Student: The target is a phage major structural protein, with this sequence: MIKITSPEQELYDYFYAFSQSSGYKTYDHLPMQQENAPYPFVIVGNIQVVPIATKTSLNGNVLITIDIWGDKKQRFTVSDMAERFFRAAIGQVLTDDYRFYGRVEDQSKEFTQDQSVPDTVLNRATLILNLNIL

The starting nanobody is: QLQLVESGGGLVQAGGSMRLSCAASGTSSLRPSGWHRQAPGKQRELVARIIILFTYYDDSVKGRFTISRDNTKNTVYLQMNSLKVEDTAVYYCAASRSRSLGPSASDVDYWGQGTQVTVSS

Modelled complex:
Amino acid sequence: MIKITSPEQELYDYFYAFSQSSGYKTYDHLPMQQENAPYPFVIVGNIQVVPIATKTSLNGNVLITIDIWGDKKQRFTVSDMAERFFRAAIGQVLTDDYRFYGRVEDQSKEFTQDQSVPDTVLNRATLILNLNIL
Amino acid sequence: QLQLVESGGGLVQAGGSMRLSCAASGTSSLRPSGWHRQAPGKQRELVARIIILFTYYDDSVKGRFTISRDNTKNTVYLQMNSLKVEDTAVYYCAASRSRSLGPSASDVDYWGQGTQVTVSS
């Protein structure tokens, strides 16, 4: 019996690879200024595992935070990227060793604008992807 | 410890097809996930990688090469069609912990011994 990677790590890797295969610049951290990260870019961020016990089974959910950043000209682009991640989390997701299921009502996306940098408006989408471990 | 063993290389005429296989053995949970190649006088460069269902191909091979995996046999394959003389190289199987679909050679953790592919005109 082969020791295998955790379900949360495989699901994280799935969305990281999904982002890259979609042509997006993808990070596991907020890029530092000297990295000169070009907009738009994606952060595949925090993982949370939430155990769910039912009367008949022990299940769990994996929550993954996705952050998408765009410059002031990229509001539609950020929205389109967010929709792609949102839809990718709905239904069955298969990784090497696990199966997951995402219900549409369990996913969330939020759009905000960031003006903390003077004379700069950034568009941001934050998604919480929530998938049940099957 | 992970050992990668390539097979399937050899001589083929231009326009032909060839399938490379790479089987992994050992105690590591890391799986083979990519192919690189090194032509004479050139650096070893990424040809294709597969992570779960997501694939990357170098532009020079898109539409001609297909990477696939059989997780039950811990094996990665490279189907090469419409071969060109420029595809002549030593092909190396790679296993990497990198999340990148396009890792550089320095990001590879384990290499196979390499298998020669020679495409004649």

Where does it sit?

Tutor: On a helix and nearby loops. Binder F54 lies against target Y14, A17, F18 and S21, while binder R99 forms salt bridges with target D13 and D28, and binder R31 with target D96 and D97. Numbering is sequential along each chain, not by antibody convention. Every structure and outcome here comes from computed predictions, not measurements.

Student: What do R99Y, G102F and P103D in CDR3 do?

Tutor: Predicted binding is stronger, and this variant becomes the incumbent, the design that further edits build on. Y99 trades the salt bridges for packing and a hydrogen bond to target D28. F102 reaches target Q20, which glycine did not, and binder S100 gains a hydrogen bond there. Position 103 stays off the target. The added packing may help, but no edit is isolated.

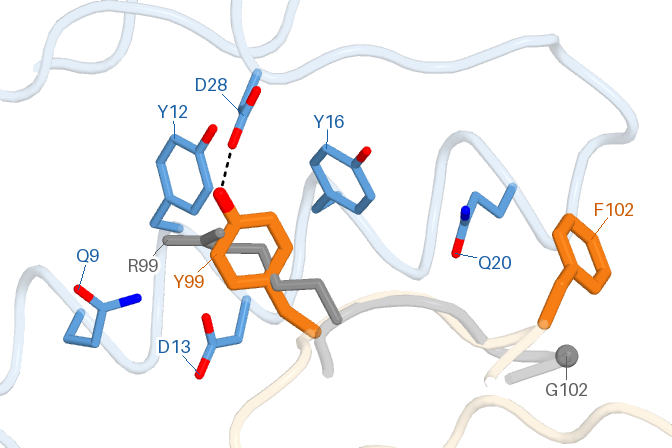
R99Y and G102F are shown near target D13, Q20 and D28, with old side chains gray, new ones orange and target residues blue. The close-ups each come from a single predicted structure, whose polar contacts are dashed; only those that persist from model to model count as bonds in the text.

Student: What about S33D, S100T and A105E?

Tutor: Predicted binding is far weaker, with no reliable placement, so the edits are dropped. Of the replaced residues, only S100 had a steady contact, its hydrogen bond to target Q20. Threonine's branch or the added negative charges could be responsible.

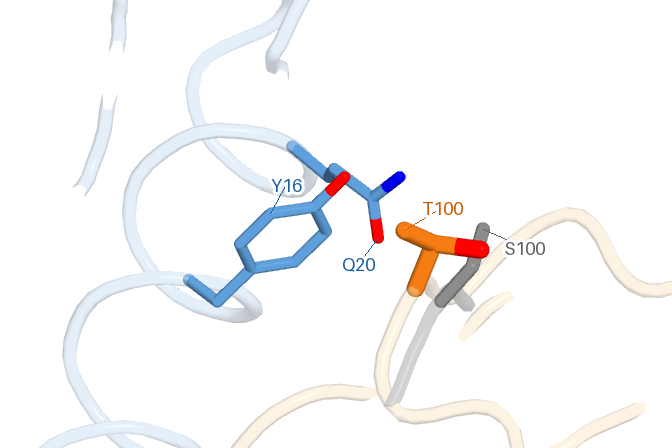
S100T is overlaid on the earlier pose beside target Y16 and Q20.

Student: And S28V with F102L?

Tutor: That is a much poorer predicted binder, with no settled pose. Binder S28 had no steady contact and F102 leaned only on target Q20, so the contacts hardly explain so large a loss.

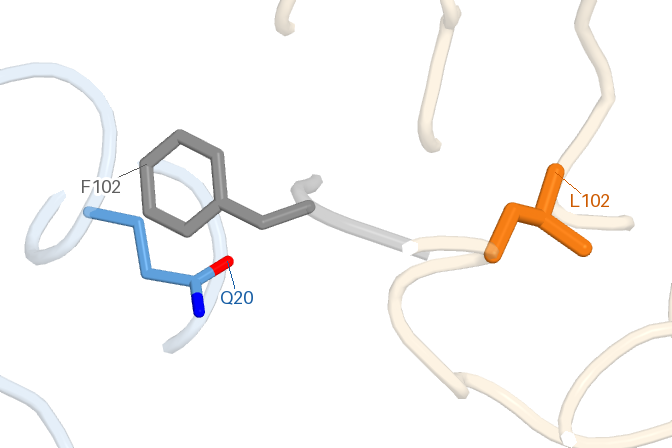
F102L is overlaid on the earlier pose beside target Q20.

Student: Suppose F102L comes with T27Y instead?

Tutor: Predicted binding is about unchanged, so the incumbent stays. In CDR1, T27 grazed target K3, whereas Y27 rests on target M1. L102 only brushes target Q20. Leucine is tolerated here, which casts suspicion on S28V in the previous variant, unless Y27 compensates.

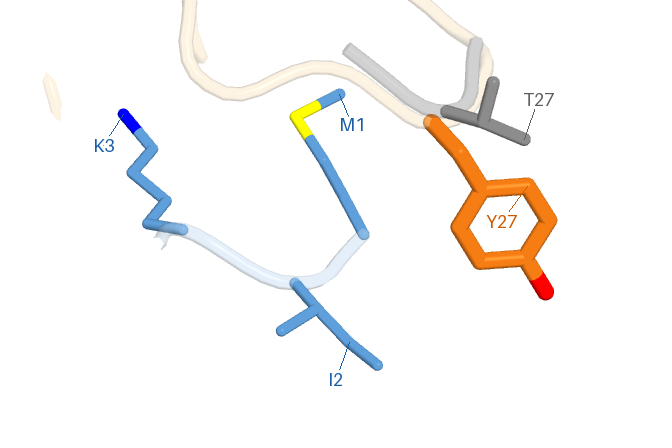
T27Y is shown with target M1, I2 and K3.

Student: How do Y99L and F102R fare?

Tutor: They leave predicted binding much the same and are not kept. L99 still lies against target Y12, Y16 and D28 without tyrosine's hydrogen bond, and R102 lets go of target Q20. Neither lost contact seems essential.

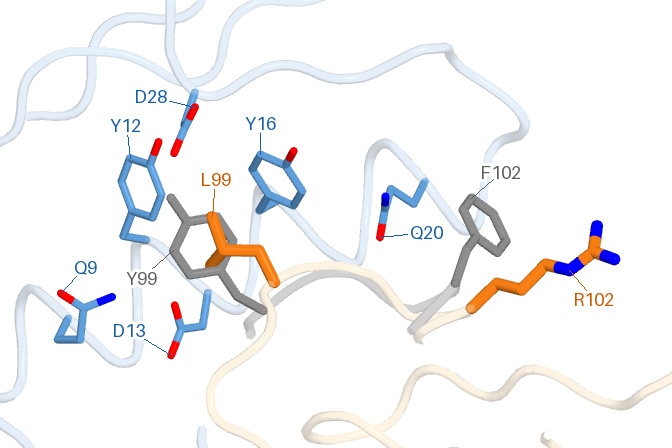
Y99L and F102R appear with target Y12, Y16, Q20 and D28.

Student: What of Y99Q, S100I and L101K?

Tutor: They are predicted to impair binding severely, leaving the pose uncertain. They remove the ring against target Y12 and Y16, the hydroxyl bonded to target Q20, and the leucine against target A17, Q20 and S21. Burying lysine's charge there may be costly, though any of the edits could contribute.

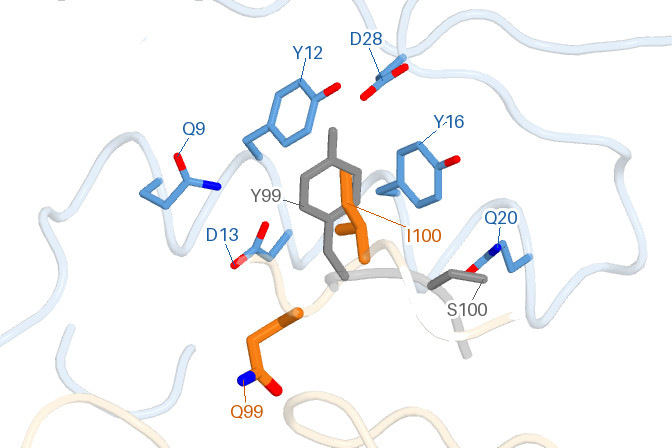
Y99Q and S100I appear with target Y12, Y16, Q20 and D28.

Student: And S28P, F54N and F102Y?

Tutor: Predicted binding is much weaker, and no dependable complex emerges. In CDR2, F54 covered the largely nonpolar patch at target Y14, A17 and F18, which small, polar asparagine probably covers badly. Proline may also distort CDR1.

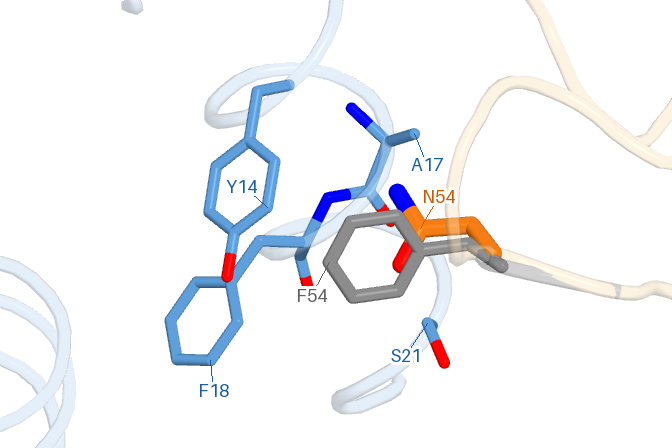
F54N is overlaid on the earlier pose among target Y14, A17, F18 and S21.

Student: What happens with F54L and L101V?

Tutor: This variant is a far poorer predicted binder and cannot be placed reliably. Both original residues pressed against target A17 and S21. Their replacements remain hydrophobic but are smaller, suggesting that reach and shape matter at one or both positions.

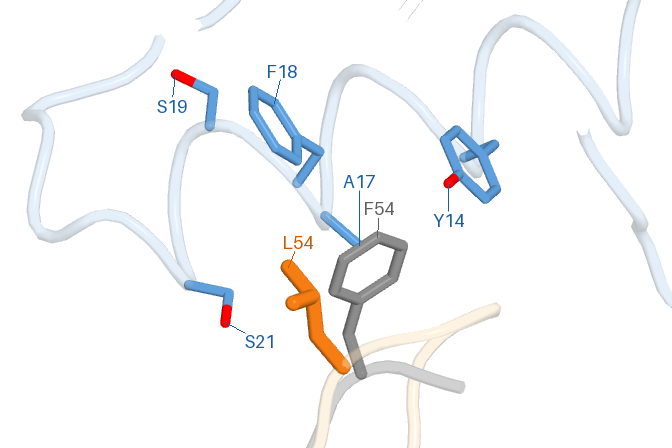
F54L is superimposed on the earlier pose near target Y14, A17, F18 and S21.

Student: How about S29F with Y99R?

Tutor: The pair is predicted to improve binding and gives the new incumbent. S29 touched only target K3, while F29 spans target K3, I4 and T5. Binder G26 and S28 gain backbone hydrogen bonds to the backbone of target M1 and K3, and binder R31 meets target I2. R99 recovers its salt bridges with target D13 and D28, although binder L101 leaves target A17. Either the closer CDR1 fit or the charge pairing could drive the gain.

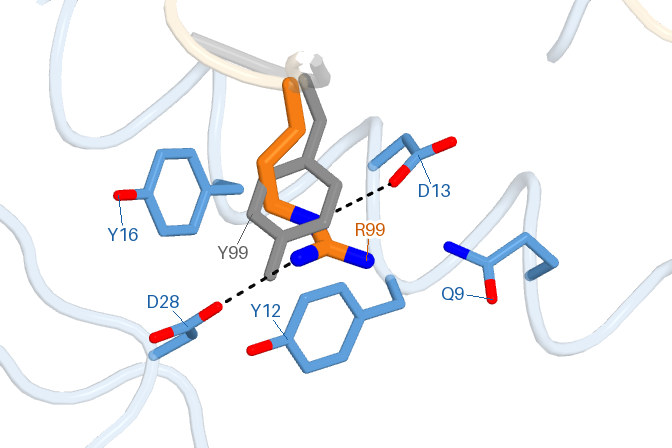
Y99R is shown with target Y12, D13, Y16 and D28.

Student: What follows from F29S and L53P?

Tutor: Predicted binding is weaker, so the incumbent stands. P53 lies closer against target Y14 than leucine did, and S29 hydrogen-bonds to the backbone of target K3. However, the packing against target I2, I4 and T5 disappears, along with the backbone bonds from binder G26 and S28. Those losses plausibly outweigh the gains.

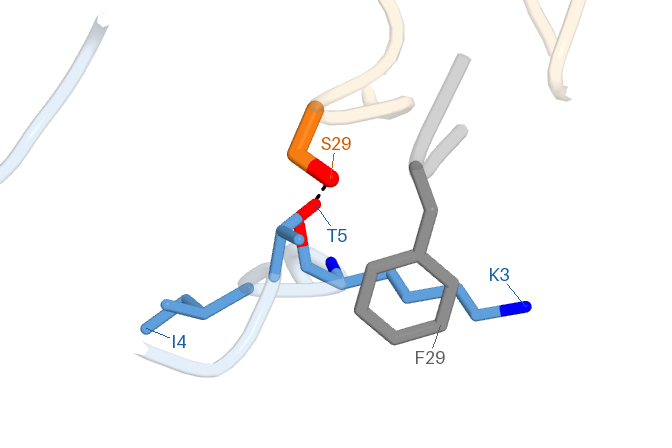
F29S is shown with target K3, I4 and T5.

Student: And G26I, R99W and S100H?

Tutor: Predicted binding is drastically weaker, with no trustworthy pose. Tryptophan cannot replace arginine's salt bridges, histidine may fit poorly where serine bonded to target Q20, and isoleucine may disturb glycine's backbone pairing with target M1. Their effects cannot be separated.

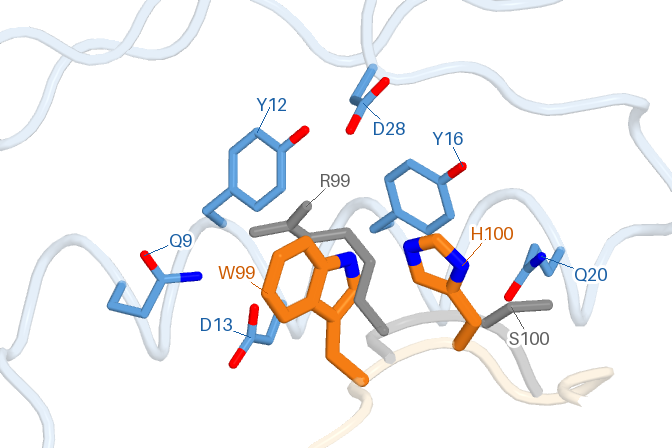
R99W and S100H appear with target D13, Y16, Q20 and D28.

Student: What do L53V and D103P give?

Tutor: A better predicted binder, which becomes the incumbent. Position 53 still only grazes target Y14, position 103 still has no steady contact, and binder S100 loses its hydrogen bond to target Q20. The contacts do not explain the gain, though proline might steady CDR3.

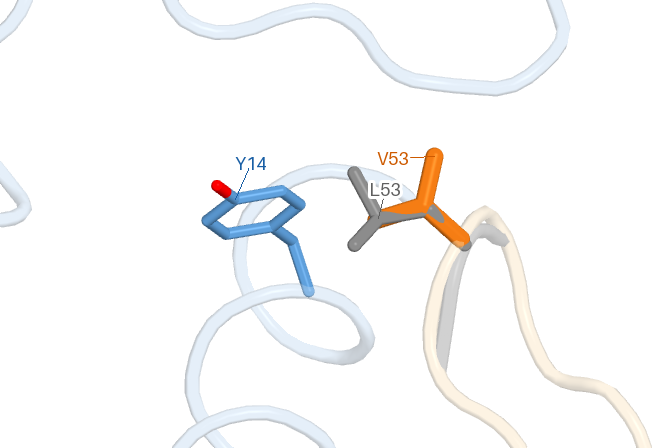
L53V is shown beside target Y14.

Student: What about L30M, I52N and F54Y?

Tutor: Together they are predicted to impair binding and are dropped. Position 30 still skims target I2. N52 and Y54 keep the old packing partners and add hydrogen bonds, to the backbone of target D96 and to target Y14 respectively. Polar groups must shed water to enter an interface, and these bonds may not repay that cost.

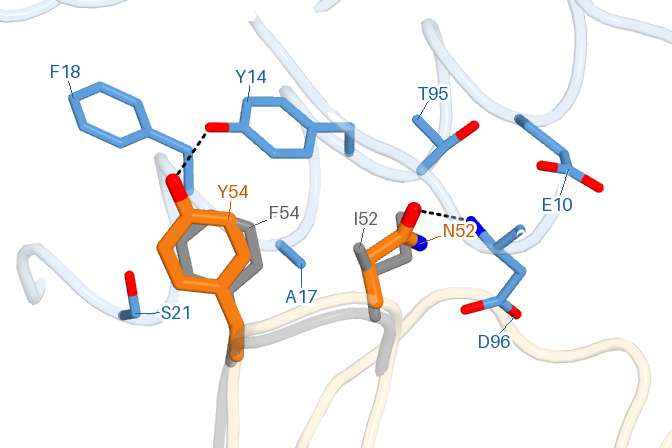
F54Y and I52N appear with target Y14, F18, T95 and D96.

Student: And F29S with L30E?

Tutor: Predicted binding is weaker than the incumbent's. S29 keeps target K3 but loses target T5, and E30 gives up leucine's light touch on target I2. Both variants containing F29S lose ground, which points toward the ring's value without isolating it.

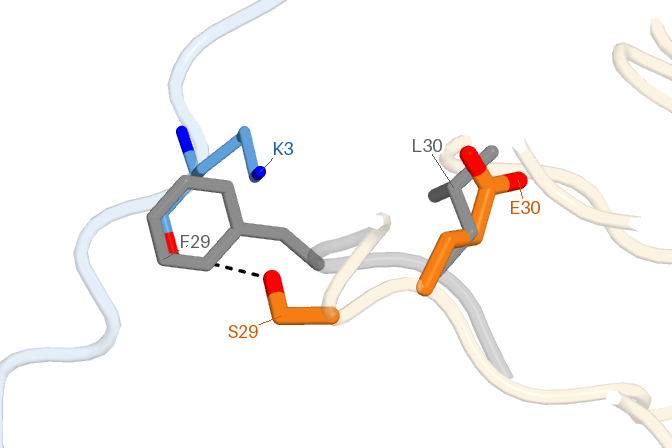
F29S and L30E appear near target K3, with the old binder overlaid on the new pose.

Student: How do F29L, I52L and F54A turn out?

Tutor: They make a much poorer predicted binder, whose placement is unresolved. Alanine removes the ring from the patch around target F18, a plausible cause. The leucines also reshape side chains that lay against target K3 and T5, and target Y14 and T95.

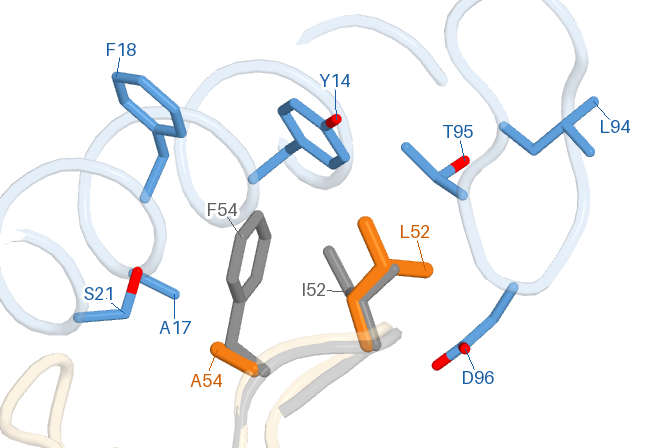
I52L and F54A are overlaid on the earlier pose near target Y14, F18 and T95.

Student: What about S28I, I51Y and S100Q?

Tutor: They are predicted to impair binding greatly, with no convincing pose. Binder S28 paired through its backbone with target M1 and K3, I51 sat against target A17, and S100 brushed target Y16 and Q20. Each replacement is larger, so crowding is a reasonable guess.

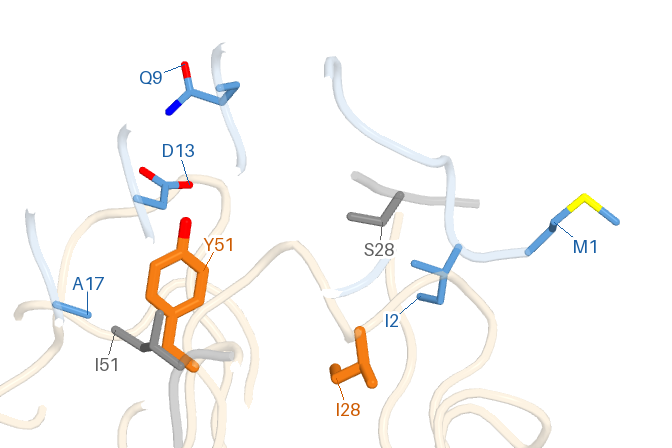
I51Y and S28I are overlaid on the earlier pose near target M1, I2 and A17.

Student: Which design comes out best overall?

Tutor: The incumbent carrying S29F, L53V and G102F, with positions 99 and 103 back at their starting residues. Its predicted binding is far stronger than the starting design's, and its interface is modelled with confidence. Its sequence is: QLQLVESGGGLVQAGGSMRLSCAASGTSFLRPSGWHRQAPGKQRELVARIIIVFTYYDDSVKGRFTISRDNTKNTVYLQMNSLKVEDTAVYYCAASRSRSLFPSASDVDYWGQGTQVTVSS

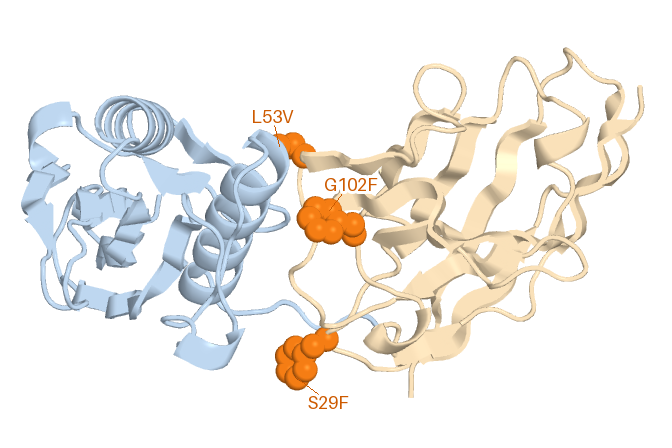
The final complex shows the target in pale blue and the binder in pale orange, with side chains that differ from the start as orange spheres.

Student: So what does this target want from a binder?

Tutor: The predictions favor nonpolar packing along the helix from binder I51, I52, F54 and L101. At the target's N-terminus, they favor phenylalanine at binder 29, with small G26 and S28 pairing backbone to backbone. Arginines suit the acidic spots: binder R31 and R69 at target D96, and binder R99 at target D13 and D28, although tyrosine or leucine can also serve at 99. Binder 102 appears more forgiving.

Because the edits come in groups, the cautions are inferences: avoid shrinking F54 or L101, making the nonpolar contacts polar, or adding bulk at binder 26, 28, 51 or 100. Extra hydrogen bonds alone do not ensure stronger predicted binding.